Target, a SnoaL-like domain-containing protein from Actinomycetota: MTTQLSPAVDHFLAAVEAAEIDGCNVWSPDAVVDATVPNWRFHISGQDAIRAEYAKWFADPGTFEQLRRLPTEDGEVVEYTLAWTEDGVSHAAHHIHLLTVERGLIVADTVVCGGRWPASLLAEMARSA

Starting binder, a 63-residue minibinder: SRKERVQKALDEILANSDKKSYIFSLKGLDAEEIFELFREVVNNEKVQPAMIKGGKLLVRFIQ

The two are predicted to dock like this:
């Protein structure tokens, strides 16, 4: 297997941006997610459970900012900030995924989600920078 | 070592946990170190939320 970008990851990212995770079939049936979120870490086993969880994470259409993809021997490292609007309020979250891809499907995803940043907090931090 | 660099960064960030927020420069860390640091920071009970922007790790502390 050569180190190159994966169509499964293309489809995952498109589904995230469009909030179409419910119809997304990029995981193997026995795929595993190891998720770290603020104050919590947990595992998800199985494509159906992963889809259900990520449908909650990515419920609103968004825009990628600072999207970076780095191919690895086993898959990809994917880093991005996702920006979206909820009830008229802008939000963002920063994610890094370590993805393992086998036979065209995501089989493992170690993800860190930094939590949600409303626009006012981001503006405050930018003034400090 | 890689682990030592990540631990040093984490220690510096958490030494400021009595503040409202902290901005840590990621300069000098490679992608693996950045991932590990981000995960350790996010998993910490005093942090909510965290963000990477412009080569900096932005951290808010609760209480």

Every structure and every verdict on binding given here comes out of computation; none has been measured at the bench.

## Step 1: I23M, E45L, Q48E and A50T

The first step makes four changes at once, I23M, E45L, Q48E and A50T, and the result is predicted to bind far worse than the starting design, which stays the current lead. In the lead, the binder's Ile23 rests against the target's Met125, Glu45 forms a backbone hydrogen bond to Asn39, Gln48 lies on Pro38, and the backbone of Ala50 bonds to both Gly114 and Trp117. Met23 and Leu45 hold no lasting contact, Glu48 only grazes Gly114, Gly115 and Trp117, and Thr50 keeps the bond to Gly114 but not the one to Trp117. The binder's Ile52 also gives up its backbone bond to the target's Gln66. The loss probably reflects many small contacts failing together, and no single change can be blamed.

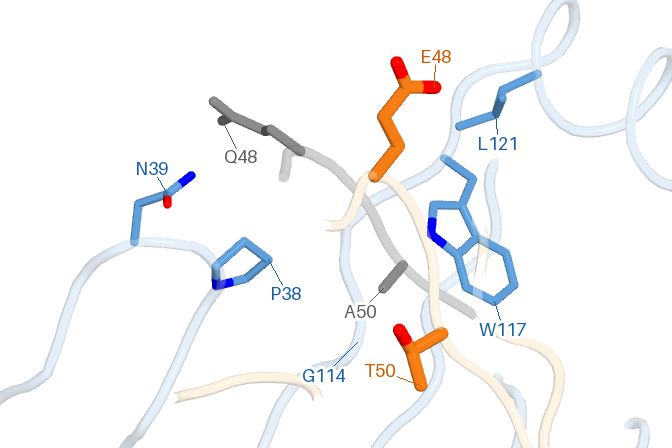
Close-up of A50T and Q48E, with the old side chains gray, the new ones orange, and the target's Pro38, Asn39, Gly114, Trp117 and Leu121 blue. In every panel, a dashed line is a polar contact in that particular model; only those that persist from model to model count as bonds in the text.

## Step 2: Y22W and V47M

With Y22W and V47M together, the binder is predicted to bind worse, and neither change is kept. Tyr22 sits on the binder's first strand and only brushes the target's Met125; Trp22 does the same. In the loop after helix 2, Val47 lightly touches Pro38, a contact Met47 does not hold. The binder's Val42 even gains a contact with Cys113. These shifts are too small to explain the drop.

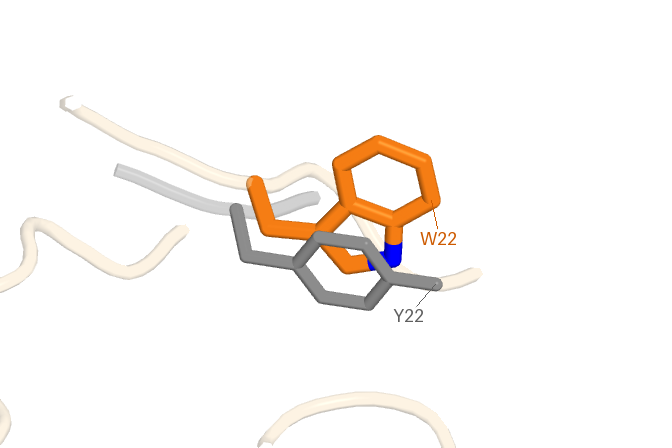
Close-up of Y22W on the binder's first strand, where no target residue is close enough to be drawn.

## Step 3: R39V and L58N

R39V, in helix 2, is paired with L58N, in strand 3. This version is predicted to bind far worse, so the lead is unchanged. Arg39 lies along the target's Thr36 and Val112 but close to Arg41, which carries the same charge. Val39 removes that clash of charge, yet touches only Val112. Leu58 covers Trp117 and Met125, while Asn58 keeps only Met125. Nearby, the binder's Ser21 and Ile23 both lose Met125, and Met51 loses Thr81. One plausible reason is that polar Asn is a poor substitute for an oily side chain beside Trp117, though the two changes cannot be separated.

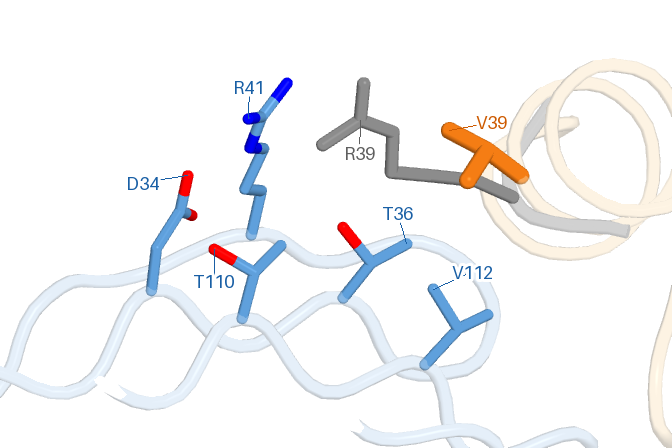
Close-up of R39V, with the target's Asp34, Thr36, Arg41, Thr110 and Val112.

## Step 4: I62A

I62A is a single change near the binder's C-terminal end, and it is predicted to bind about as well as the current lead, which is retained. Ile62 merely grazes the target's Asn39, and Ala62 does not reach it steadily. The position seems to be peripheral, so trimming the side chain costs little.

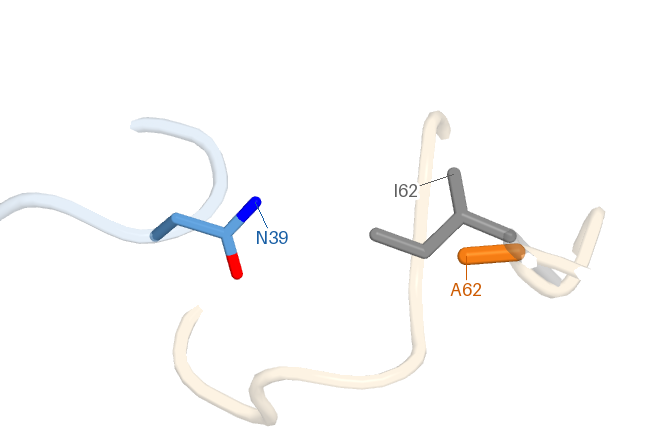
Close-up of I62A, with the target's Asn39.

## Step 5: I52K and K53A

I52K and K53A alter neighbors on strand 2. The pair is predicted to bind far worse, and the lead stands. Ile52 lies against the target's His94 and, through its backbone, bonds to both Gln66 and His94; Lys53 only brushes Gln66. In the variant, neither Lys52 nor Ala53 has a steady target contact, and the whole binder settles in a different pose. A likely contributor is the placing of a charged side chain where an oily one had been, but K53A came along with it.

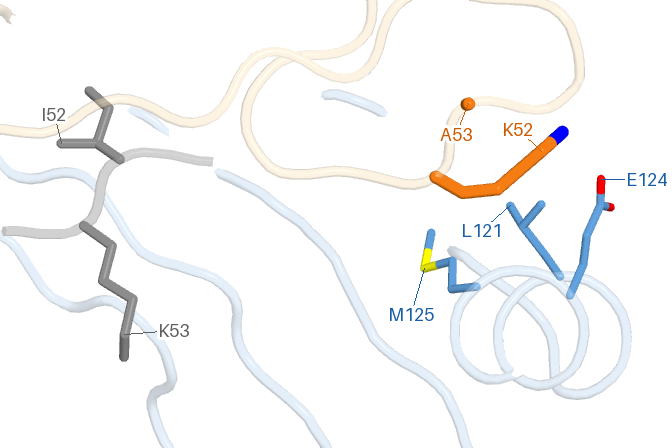
Close-up of I52K and K53A, with the old binder laid onto the new pose and the target's Leu121, Glu124 and Met125.

## Step 6: K20N, S21W, V42D and E45T

Four changes, K20N, S21W, V42D and E45T, are tried together here. The model finds no placement it can trust, and the variant is predicted to bind far worse; nothing is carried forward. In the lead, Val42 sits in helix 2 against the target's Thr36, Val37, Pro38, Val112 and Gly114, and its backbone bonds with that of Asn39. Ser21 rests on Met125, Glu45 has its backbone bond to Asn39, and Lys20 just touches Glu124. Putting a negative charge at position 42, in the midst of largely oily surroundings, may well be harmful, but the other three changes could share the damage.

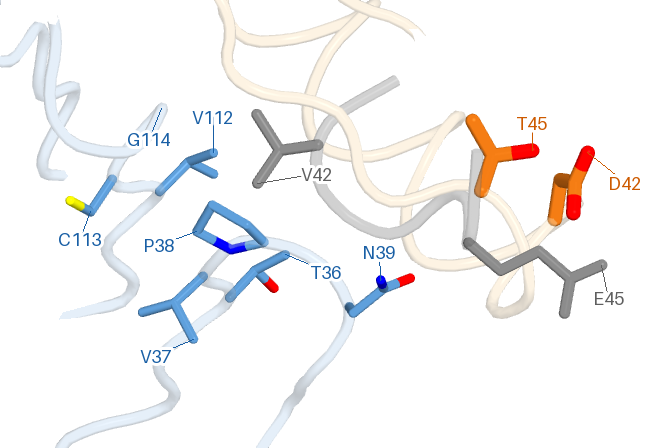
Close-up of V42D and E45T, with the variant laid onto the earlier design's pose and the target's Thr36, Val37, Pro38, Asn39, Val112, Cys113 and Gly114.

## Step 7: P49L and K53S

P49L and K53S both fall on strand 2. Together they are predicted to bind far worse, again without a dependable pose, and the lead does not move. Pro49 nestles against the target's Gly115, Arg116, Trp117 and Leu121, whereas Lys53 has only a faint contact with Gln66. Since Leu is as oily as Pro, loss of oiliness does not account for the result, and the contacts offer no clear reason.

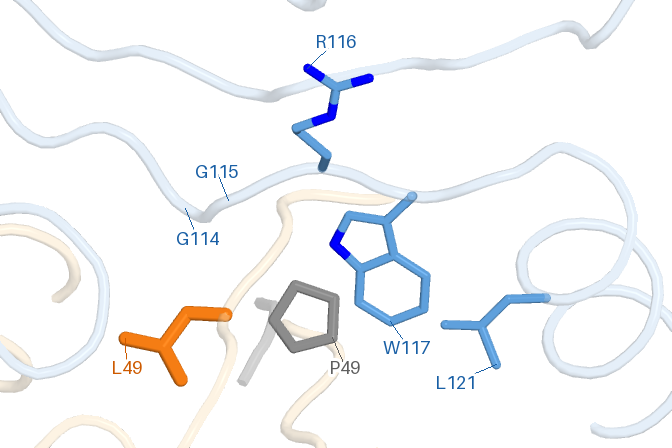
Close-up of P49L, with the variant laid onto the earlier design's pose and the target's Gly114, Gly115, Arg116, Trp117 and Leu121.

## Step 8: N43L

N43L is made alone, toward the end of helix 2. It is predicted to bind better than the starting design and becomes the current lead. Asn43 skims the target's Thr36, Asn39 and Arg41 without settling on any of them. Leu43 lies firmly against Thr36 and Trp40. The gain probably comes from an oily side chain finding an aromatic partner in Trp40, and as a single change it earns the credit itself.

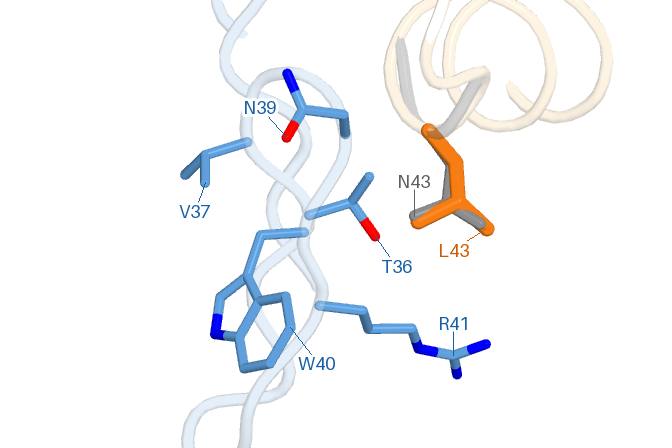
Close-up of N43L, with the target's Thr36, Val37, Asn39, Trp40 and Arg41.

## Step 9: E45G and P49S

Next come E45G, in the loop after helix 2, and P49S, on strand 2. The pair is predicted to bind better, and both changes join N43L in the lead. Glu45 by now only brushes the target's Asn39, and Gly45 makes a backbone hydrogen bond to it. Pro49 covers Gly115, Arg116, Trp117 and Leu121; Ser49 keeps just Gly115 and Trp117 but adds a hydrogen bond to Trp117. Elsewhere, Leu43 reaches Arg41, Met51 reaches Leu122 and Lys53 reaches Ala126, while Gln48 leaves Pro38 and Arg60 loses its salt bridge with Glu124. The small polar Ser may repay in hydrogen bonding what it gives up in coverage, though the benefit cannot be divided between the two changes.

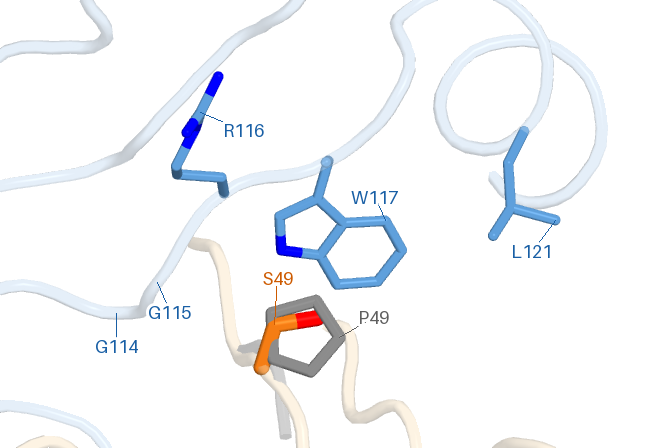
Close-up of P49S, with the target's Gly114, Gly115, Arg116, Trp117 and Leu121.

## Step 10: Y22K

Y22K returns to the first strand, and the outcome is level: the variant is predicted to bind about as well as the lead, which is kept. Lys22, like Tyr22, only skims the target's Met125. Around it, the side chain of Arg60 gains a hydrogen bond to the backbone of Arg116, and Lys53 loses Ala126. The likeliest reading is that a side chain with so little contact has little influence.

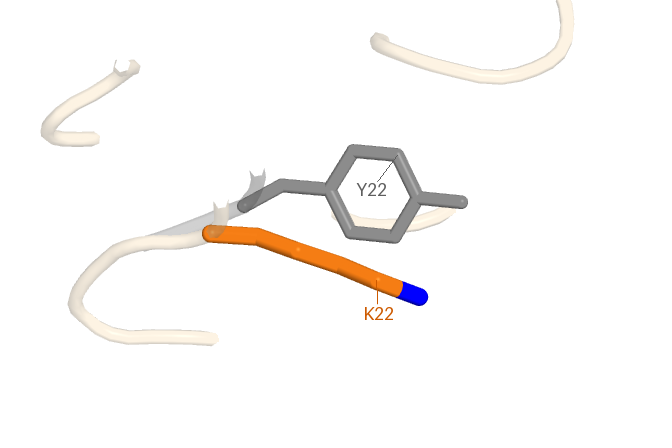
Close-up of Y22K, where no target residue is close enough to be drawn.

## Step 11: A31Y, E32S, R39Q and K53Q

This step combines A31Y, E32S and R39Q, all in helix 2, with K53Q on strand 2. The combination is predicted to bind better, and all four changes enter the lead. Ala31 has no steady contact, but Tyr31 lies over the target's Arg68, Val77 and Glu79 and hydrogen-bonds to Glu79. Position 32 has no steady contact before or after. Gln39 keeps Arg39's contacts with Thr36 and Val112, adds a hydrogen bond to Thr36, and no longer sets a positive charge near Arg41. Gln53 touches Gln66, Leu122 and Ala126 only lightly, where Lys53 had rested on Ala126. Meanwhile the backbone bond to Asn39 passes from Gly45 to Asn44. The new contacts of Tyr31 are the most visible gain and may matter most, but no variant isolates them.

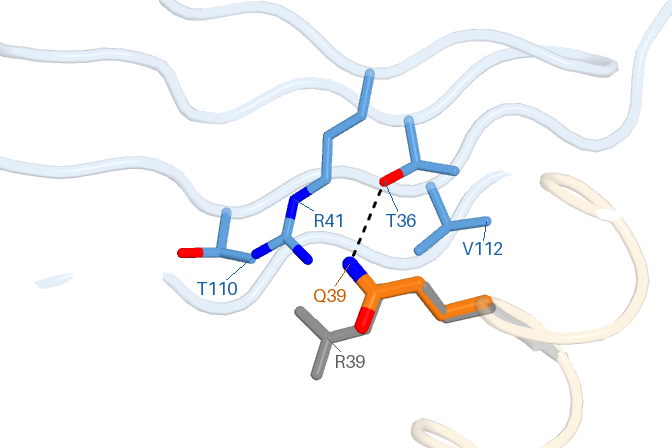
Close-up of R39Q, with the target's Thr36, Arg41, Thr110 and Val112.

## Step 12: L43T and I52S

L43T and I52S touch helix 2 and strand 2. Made together, they are predicted to bind far worse, and the lead holds. Leu43 rests on the target's Thr36 and Trp40, whereas Thr43 only grazes Thr36 and Asn39. Ser52 still lies against His94 and keeps the backbone bond there, but the one to Gln66 is gone. Ser21 and Ile23 also leave Met125, and Val42 leaves Gly114. Both new side chains are smaller and more polar than the old, which probably weakens the oily contacts; how much each contributes is unknown.

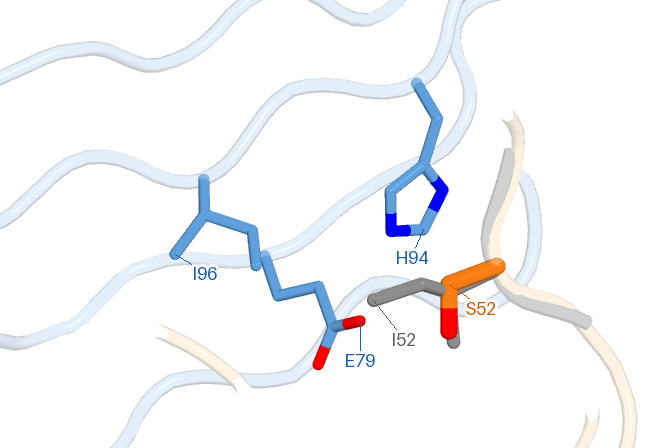
Close-up of I52S, with the target's Glu79, His94 and Ile96.

## Step 13: I52T

I52T now stands alone. It is predicted to bind far worse, and the lead keeps Ile52. Thr52 gains hydrogen bonds to the target's Glu79 and His94 and retains the backbone bond to His94, but it loses the backbone bond to Gln66 and the packing against His94. At a distance, Val42 gives up Thr36 and Gly114, and Leu43 gives up Trp40. New polar bonds apparently do not make up for the missing oily bulk of Ile.

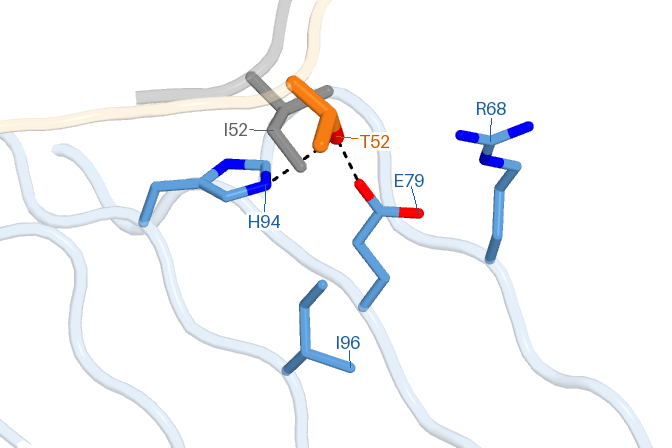
Close-up of I52T, with the target's Arg68, Glu79, His94 and Ile96.

## Step 14: M51L

M51L exchanges one oily side chain for another on strand 2. The variant is predicted to bind about as well as the lead, which is left as it is. Met51 spreads over the target's Thr81, Ala92, Ala93, His94, Trp117 and Leu122; Leu51 keeps His94, Trp117 and Leu122. Similar size and oiliness probably explain why the swap is tolerated despite the narrower reach.

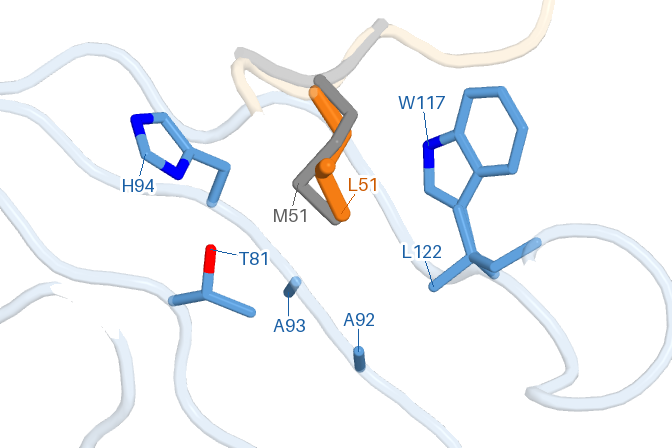
Close-up of M51L, with the target's Thr81, Ala92, Ala93, His94, Trp117 and Leu122.

## Step 15: V47I and M51H

V47I and M51H are introduced together, and the outcome is predicted to bind far worse, leaving the lead in place. His51 holds on to the target's His94 and Trp117 but loses Thr81, Ala92, Ala93 and Leu122. Val47 has a backbone hydrogen bond to Asn39 in the lead, and Ile47 only brushes Asn39 and Pro38. Ser21 and Ile23 again come away from Met125, and Val42 from Gly114. The more polar His may suit this oily patch poorly, but V47I could also be responsible.

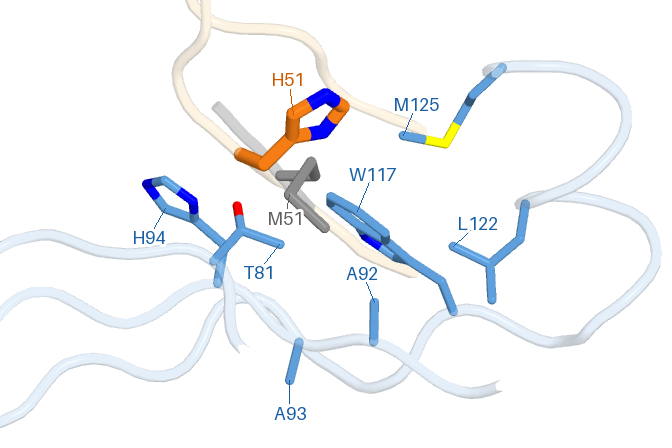
Close-up of M51H, with the target's Thr81, Ala92, Ala93, His94, Trp117, Leu122 and Met125.

## Step 16: Q39E, A50L, I52Y and R60H

Q39E, A50L, I52Y and R60H are spread over helix 2 and strands 2 and 3. As a set they are predicted to bind far worse, with no reliable pose, and none is adopted. The lead has Gln39 bonded to the target's Thr36, Ala50 in a backbone bond with Gly114, Ile52 against His94, and Arg60 on Trp117 and Leu121. Leu50 and Tyr52 are both bulkier than the residues they replace, so crowding is a possible cause, but the four changes remain entangled.

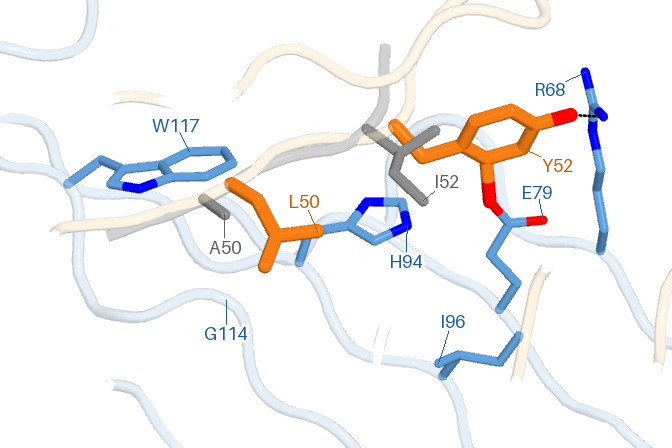
Close-up of I52Y and A50L, with the target's Arg68, Glu79, His94, Ile96, Gly114 and Trp117.

## The final design

The best design is therefore the lead established in step 11, which carries N43L, E45G, P49S, A31Y, E32S, R39Q and K53Q. It is predicted to bind far better than the starting design.

Final binder: SRKERVQKALDEILANSDKKSYIFSLKGLDYSEIFELFQEVVLNGKVQSAMIQGGKLLVRFIQ

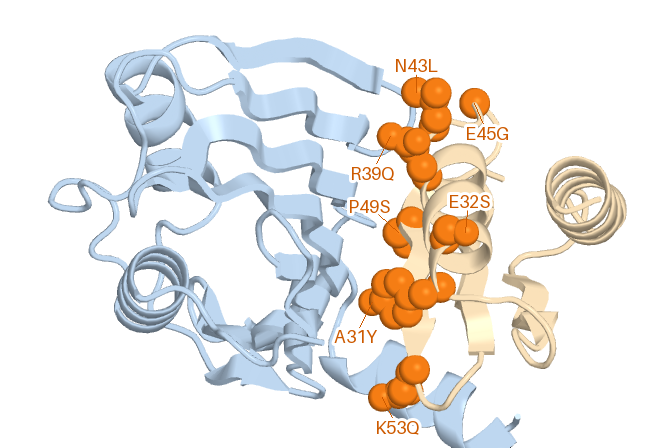
The whole final complex, with the target pale blue, the binder pale orange, and the side chains that differ from the start shown as orange spheres.

## What this target wants from a binder

The predictions favor a binder whose helix 2 and strand 2 carry most of the interface. On the helix, Phe35 and Phe38 lie over the target's Ile96 and Val112 in both the starting and final designs; neither is ever varied, so their importance is inferred from contacts alone. Position 43 favors an oily side chain beside Trp40, the clearest gain from a single change. Position 42 appears to want a small oily residue, and a negative charge there is best avoided, though that was tested only in company. Tyr at 31 and Gln at 39 look useful for reaching Glu79 and Thr36, again with shared credit.

On strand 2, Ile52 is the most sensitive position tested. Thr alone is predicted to be far worse there, and Lys, Ser and Tyr all appear in combinations that fare as badly. Position 51 accepts Met or Leu, while His is doubtful. Ser at 49 goes with a gain and Leu with a large loss, each alongside another change. Ala50 is best left small, since both larger replacements belong to failed sets.

Backbone bonds to Asn39, Gln66, His94 and Gly114 also deserve protection. At the edges, positions 22 and 62 offer little: Y22K and I62A leave predicted binding about the same.